Biochemist: The target is gamma-L-glutamyl-butirosin B gamma-glutamyl cyclotransferase from Bacillota, or possibly one domain of it, and the binder is a 124-residue nanobody.

Target sequence: MNKKINVFVYGSLREGFFNYDKYLKGKVISIKPSKIHNMVIYHMPYKGYPALLKGTGTVYGEIMEINPEIYDETMKAMDEMEGFISENNPQNEYEKKLLKVEHLDDKKTEQCYVYFYNKHIDPNFSNKAVLISHGDWVNHMCESEKTSKI

Starting nanobody: QVQLVESGGGLVQPGGSLRLSCAASGFTFSGYGMNWVRQPPGKGLEWVSGISRGSLAITYADSVEGRFTIIRDNDKKMVYLQMTSLKTEDTAVYYCAREINGGGRDWRDYLSVEGQGTQVTVSS

Folding the sequences together gives this model.
Amino acid sequence: MNKKINVFVYGSLREGFFNYDKYLKGKVISIKPSKIHNMVIYHMPYKGYPALLKGTGTVYGEIMEINPEIYDETMKAMDEMEGFISENNPQNEYEKKLLKVEHLDDKKTEQCYVYFYNKHIDPNFSNKAVLISHGDWVNHMCESEKTSKI
Amino acid sequence: QVQLVESGGGLVQPGGSLRLSCAASGFTFSGYGMNWVRQPPGKGLEWVSGISRGSLAITYADSVEGRFTIIRDNDKKMVYLQMTSLKTEDTAVYYCAREINGGGRDWRDYLSVEGQGTQVTVSS
């Protein structure tokens, strides 16, 4: 039984962002609004993208069901983009982990791949990263874009 | 100092072909996604095509898909745009662009245009 594990995305891979168009558009068969508990999300302005870490909050995103026929190549491209080299590699920028994710509509849960930030190799993180207290990259980027225009 | 130098533009007839080149220096080329953008006469910039740092994700604007091919060579620090079946509406200055902000919604926030560009003119 070759069930393909879905991916939970919380940042630049979410629908409406440039990386969704680059890596996922035309390659997913479903998108499910979802959240993950006991996590926090930071904006890293010096890099321009988010970091997911363990914490006491809730982080919002989508579960992407990737077309099984192109699953392996799609995941390999996302691993490349996230800087995931291999399991337990100390040079990974993000760690790919299986974590429980909750659907917003029916409250059911499923195990998904999630890209977790490796802050320990980032000397700028503790000084420059900014907590997104509401846990939602879409709302955060919408607020930032309005402020930049004004 | 980051530098992107575009070349290979010229005058061609409709239906013709050109290959654009972009030579990169001053940054770790293999660590960045690269893109082509263009500026038609009297218009703003338009996104054309993008390629991930390892060539595993390649995208095209609808207007060029099937006619243009983006290629990169990380050893030579080069990006190419192979253009075929050229149309008069492809007339523009073409720039290569480095990806600088992965979290943005629009390519204008995500790409840095650094070079002078190369002129492509498609005319009878």

What does the site look like?

Structural biologist: Its helices present the aromatic F18, Y23 and W137, the polar N19, and the charged K22 and E80, with F17 in a loop and G48 in a strand. The nanobody meets this surface mainly through its residues 52 to 59, around CDR2, and 99 to 110, in CDR3. Numbering is sequential along each chain, with no antibody scheme. Every structure and effect here comes from a computed prediction of the interface, and none is measured.

Biochemist: Binder S55 only grazes target E80. Does S55T hurt binding?

Structural biologist: Yes, it is predicted to hurt, so the starting design remains the baseline. The variant has no reliable placement on the target. So marginal a contact doesn't explain that, though a branched side chain may suit this turn poorly.

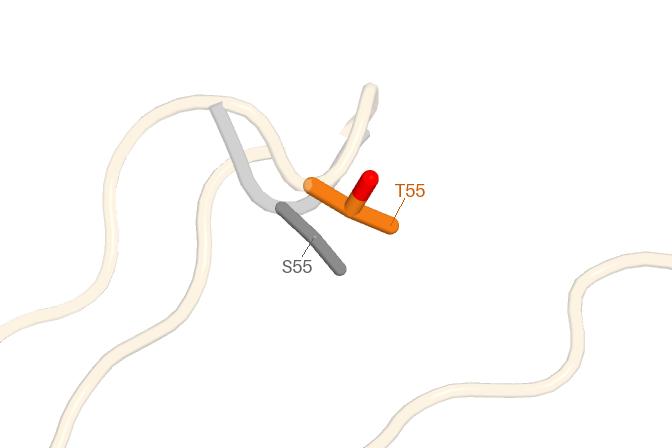
Close-up of S55T, with the old side chain gray and the new one orange; target residues, blue in these views, are too distant to be drawn here. Throughout, dashed lines are the polar contacts of just the one model drawn; some don't hold up in repeat predictions, and the text doesn't count them.

Biochemist: Binder R53 lies against target E80 and hydrogen-bonds to its backbone. Would you expect R53K to loosen the hold?

Structural biologist: No, the modelled hold tightens, and R53K joins the baseline. Lysine keeps the positive charge and makes the same contacts, so the contacts alone don't explain the gain.

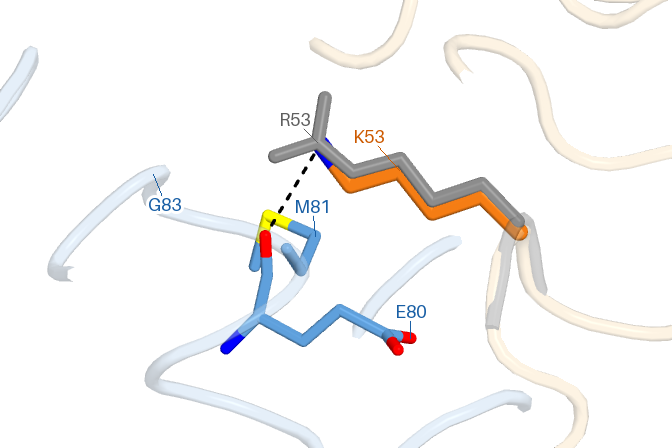
R53K with target E80, M81 and G83.

Biochemist: Binder A57 rests on target Y23. Would the A57F variant be expected to bind less well than the baseline?

Structural biologist: Yes, much weaker binding is predicted, and no dependable pose emerges. A methyl group already reaches the tyrosine, so there is probably no room for a phenyl ring.

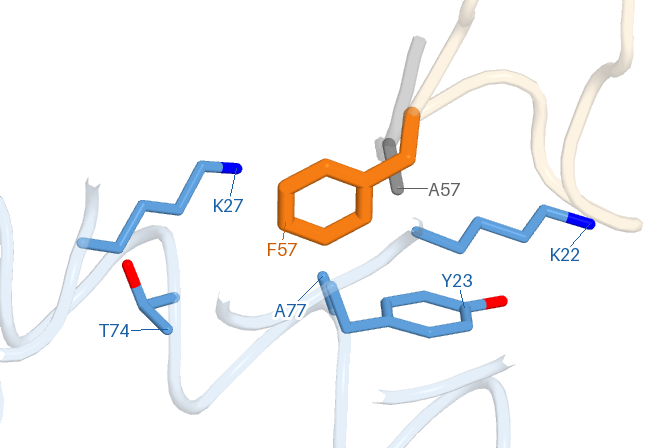
A57F with target K22, Y23 and A77.

Biochemist: Binder L56 nestles against target K76, A77 and E80. Does L56S hurt binding?

Structural biologist: Yes, predicted binding falls sharply, and the nanobody's position becomes uncertain. Leucine likely covers the alanine and the nonpolar stems of its charged neighbours on that helix, a job for which serine is too short and polar.

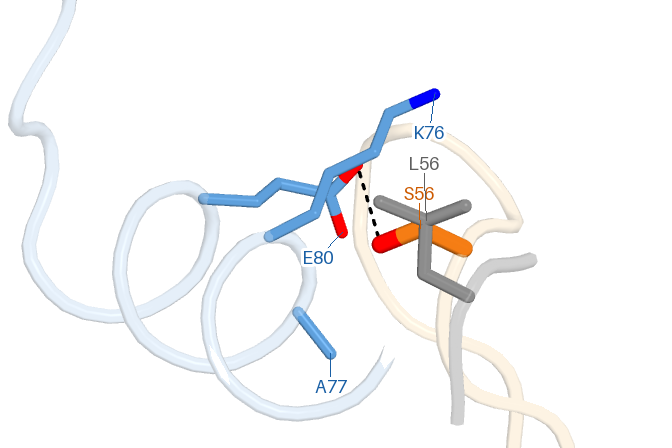
L56S with target K76, A77 and E80.

Biochemist: The backbone of binder G102 hydrogen-bonds to target S12 and N19. Would you expect G102R to loosen the hold?

Structural biologist: No, the predicted hold is about the same, and glycine stays. Arginine keeps both bonds and adds packing with target Y49, a hydrogen bond to the M81 backbone and a salt bridge to E93. The cost of ordering and desolvating a long charged side chain may cancel those gains.

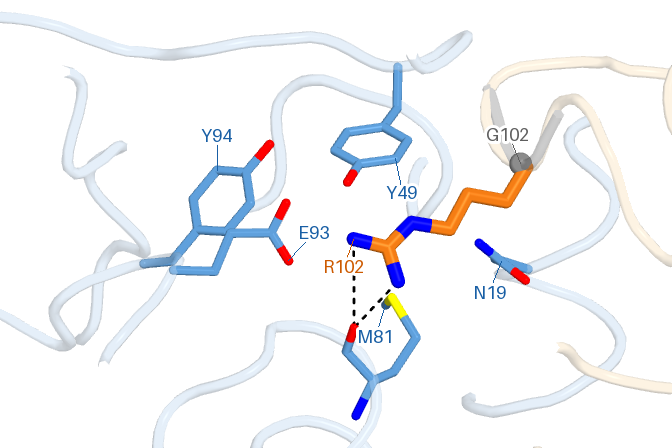
G102R with target N19, Y49, M81 and E93.

Biochemist: Binder Y110 leans on target F18. Is weaker binding expected from Y110W?

Structural biologist: No, comparable binding is predicted, so the baseline stands. Tryptophan touches target S12 as well as F18. Binder N101 shifts from target G48 to Y49 and binder R105 reaches target G16, but binder G102 and G104 lose their backbone bonds to target N19 and F18, respectively. The gains and losses seem to balance.

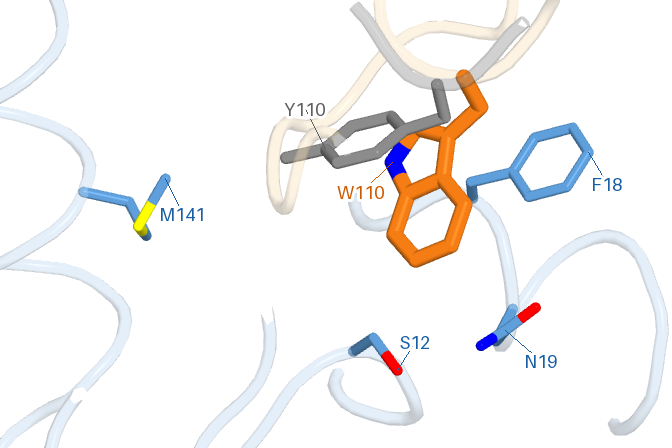
Y110W with target S12, F18, N19 and M141.

Biochemist: Y110F removes the hydroxyl from that same ring beside target F18. Does it hurt binding?

Structural biologist: No, computed binding is essentially unchanged, and the substitution isn't kept. Phenylalanine contacts target F18 and N19, and the result suggests the hydroxyl contributes little.

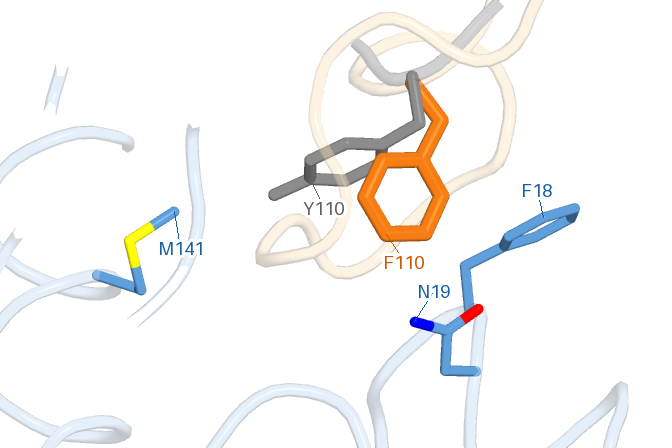
Y110F with target F18, N19 and M141.

Biochemist: Binder R105 lies along target F17 and E145, forming a salt bridge with the latter. Would you expect R105N to loosen the hold?

Structural biologist: Yes, it loosens greatly in the prediction, leaving no trustworthy pose. Short, neutral asparagine presumably can neither cover the aromatic ring as arginine does nor replace its charge.

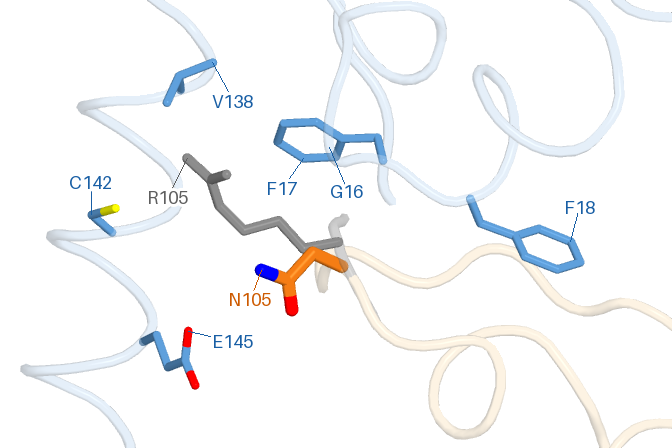
R105N with target F17, F18 and E145.

Biochemist: Back at binder Y110, against target F18, would the Y110K design be predicted to bind less well?

Structural biologist: Yes, weaker binding is expected, with the arrangement too uncertain to read contacts from. Since both aromatic replacements are tolerated, the likely problem is putting a charge against a nonpolar patch.

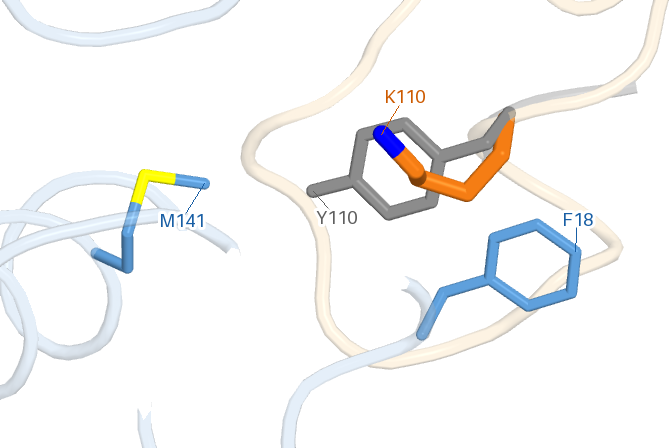
Y110K with target F18 and M141.

Biochemist: Binder E99 touches target F18 and forms a salt bridge with target K22. Does E99W hurt binding?

Structural biologist: Yes, it hurts predicted binding, and the design finds no convincing position. Tryptophan cannot make that salt bridge, and its bulk may also crowd the site.

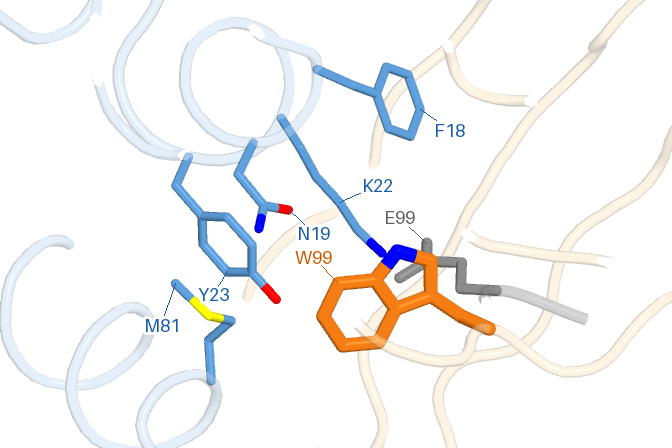
E99W with target F18, N19, K22 and Y23.

Biochemist: Binder S52 sits against target Y23 and hydrogen-bonds to target E80. Would you expect S52G to loosen the hold?

Structural biologist: Yes, a looser hold is expected, with no well-defined pose. Removing the side chain probably costs both contacts and may leave the loop more flexible.

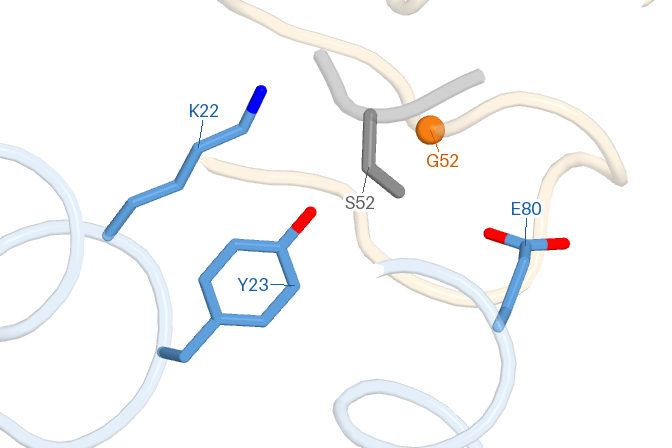
S52G with target K22, Y23 and E80.

Biochemist: Y110V swaps the ring touching target F18 for a small branched side chain. Would weaker binding be expected?

Structural biologist: No, much better binding is predicted, and the baseline becomes R53K+Y110V. Valine still touches target F18, while binder R105 gains a backbone-to-backbone hydrogen bond with that residue and binder N101 leaves target G48. A compact nonpolar group may let the loop settle better than the rings do, without lysine's charge. The new bond is unlikely to be the whole reason, since it also appears with G102R.

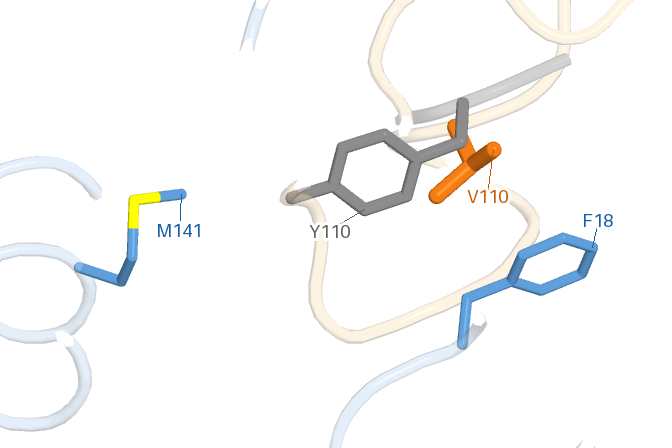
Y110V with target F18 and M141.

Biochemist: In this baseline, binder S52 only brushes target K22, Y23 and E80. Does S52A hurt binding?

Structural biologist: Yes, modelled binding weakens, even though alanine fits against target Y23. Together with the glycine result, that suggests the hydroxyl is useful, although this baseline's faint contacts don't show why.

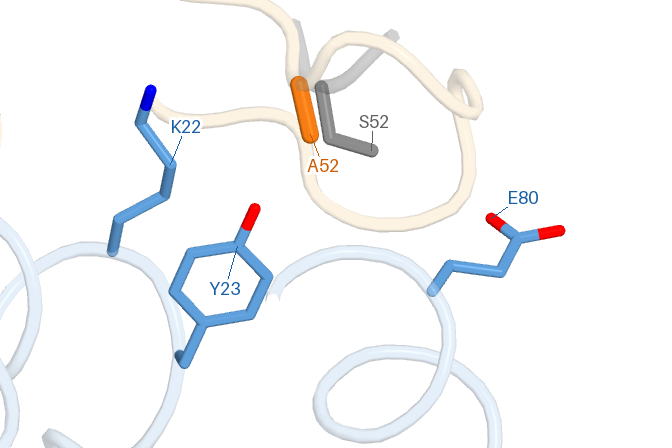
S52A with target K22, Y23 and E80.

Biochemist: With the serine just skimming those three target residues, would you expect S52R to loosen the hold?

Structural biologist: Yes, the predicted hold is far looser, and no credible pose remains. Arginine might pair with target E80 in principle, but it is probably too large here and would bring positive charge near target K22.

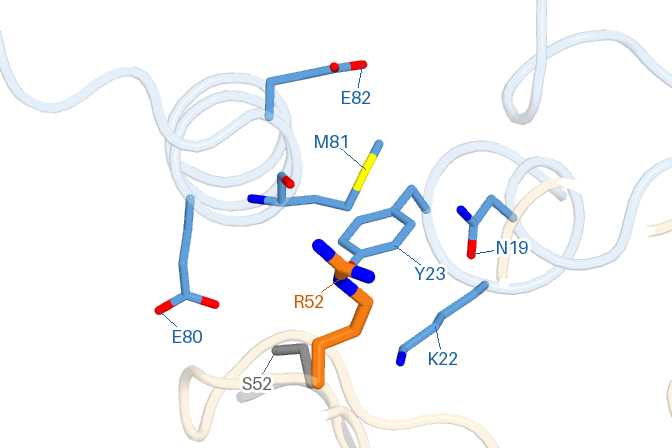
S52R, laid onto the earlier design's pose, with target K22, Y23, E80 and M81.

Biochemist: Binder G103 uses its backbone to hydrogen-bond with the target's G48 backbone and with target W137. Is the G103Y design expected to bind less well?

Structural biologist: Yes, far weaker binding is predicted. Tyrosine lies against target G48, W137 and M141, but both hydrogen bonds disappear. Glycine likely allows a close backbone approach that the added packing cannot make up for.

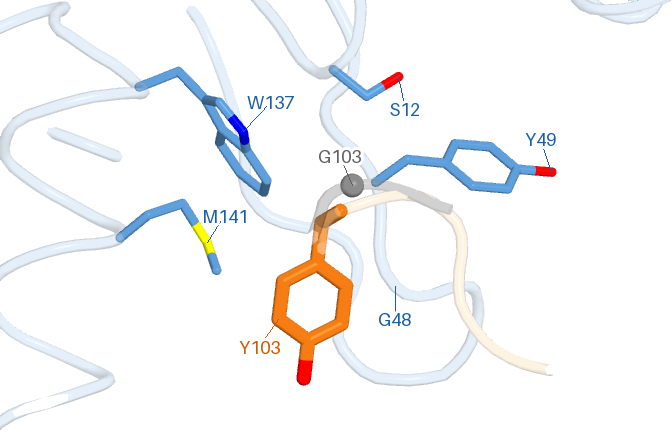
G103Y with target G48, W137 and M141.

Biochemist: Binder G104 shares a backbone-to-backbone hydrogen bond with target F18. Does G104A hurt binding?

Structural biologist: No, it is predicted to help, and G104A enters the baseline. Alanine keeps that bond and adds no new contact. Perhaps its methyl group restricts the loop to shapes that fit the site.

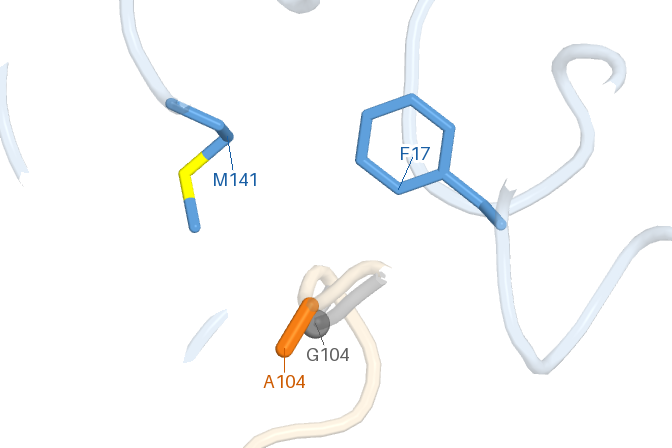
G104A with target F17 and M141.

Biochemist: Binder I51 hardly reaches target K22. Would you expect I51E to loosen the hold?

Structural biologist: Yes, the computed hold loosens. The glutamate's backbone hydrogen-bonds to target K22, but no salt bridge forms, and binder K53 loses its bond to the target's E80 backbone. This isoleucine usually points into a nanobody's core, so a charge may disturb the base of the loop.

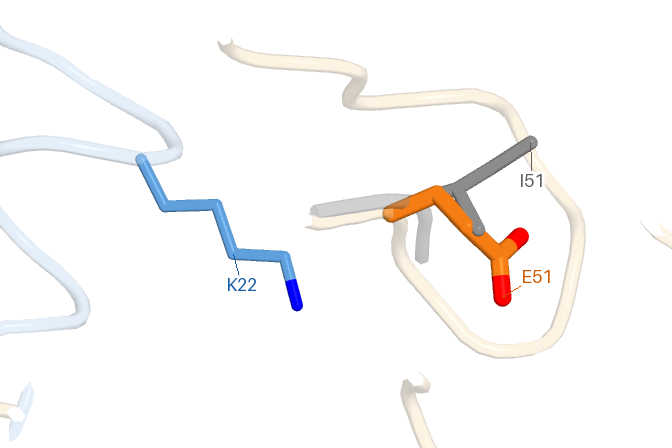
I51E with target K22.

Biochemist: Binder E99 still contacts target F18 and pairs with target K22. Would the E99Q design be predicted to bind less well than the baseline?

Structural biologist: Yes, much weaker binding is expected. Glutamine still touches target F18 and hydrogen-bonds to target N19 and K22, but the salt bridge is gone. Its shape is nearly the same as glutamate's, which points to the negative charge as the important feature, consistent with E99W.

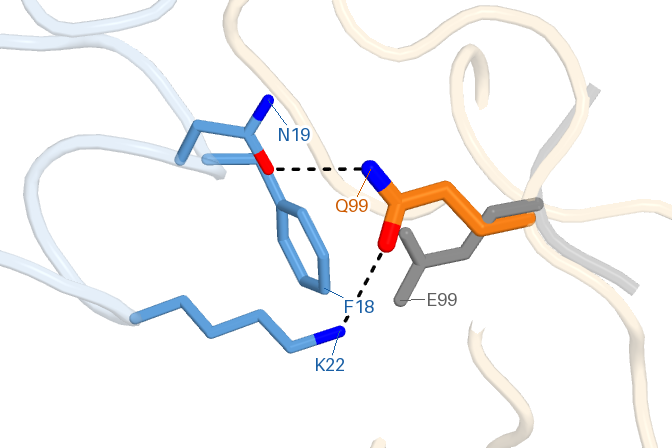
E99Q with target F18, N19 and K22.

Biochemist: Which design ranks best overall?

Structural biologist: R53K+G104A+Y110V, which has a confidently modelled interface and far better predicted binding than the start.

Its sequence: QVQLVESGGGLVQPGGSLRLSCAASGFTFSGYGMNWVRQPPGKGLEWVSGISKGSLAITYADSVEGRFTIIRDNDKKMVYLQMTSLKTEDTAVYYCAREINGGARDWRDVLSVEGQGTQVTVSS

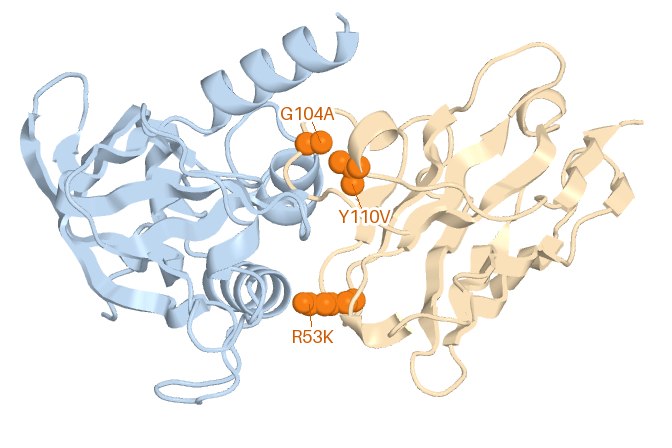
The whole final complex, with the target pale blue, the binder pale orange and the side chains of R53K+G104A+Y110V as orange spheres.

Biochemist: What does this target want from a binder?

Structural biologist: Around CDR2, the predictions favor a close fit to the helices bearing target Y23 and E80. On the binder that means serine at 52, lysine over arginine at 53, nonpolar leucine at 56 and small alanine at 57, with I51 and S55 left in place.

In CDR3, they favor a negative charge at 99 facing target K22, arginine at 105 along target F17, and compact, nonpolar valine at 110, which joins binder W107 against target F18. Binder residues 102 to 105 supply backbone hydrogen bonds to target F18, N19, G48 and W137, with glycine preferred at 103 and alanine at 104, while 102 tolerates arginine.

They disfavor bulk at binder positions 52, 57 and 103, glutamate at 51, lysine at 110, short polar replacements at 56 and 105, and loss of the charge at 99. Extra contacts alone don't ensure better predicted binding: the favored substitutions are those that preserve the backbone hydrogen bonds and the salt bridge to target K22 while adding little or no bulk.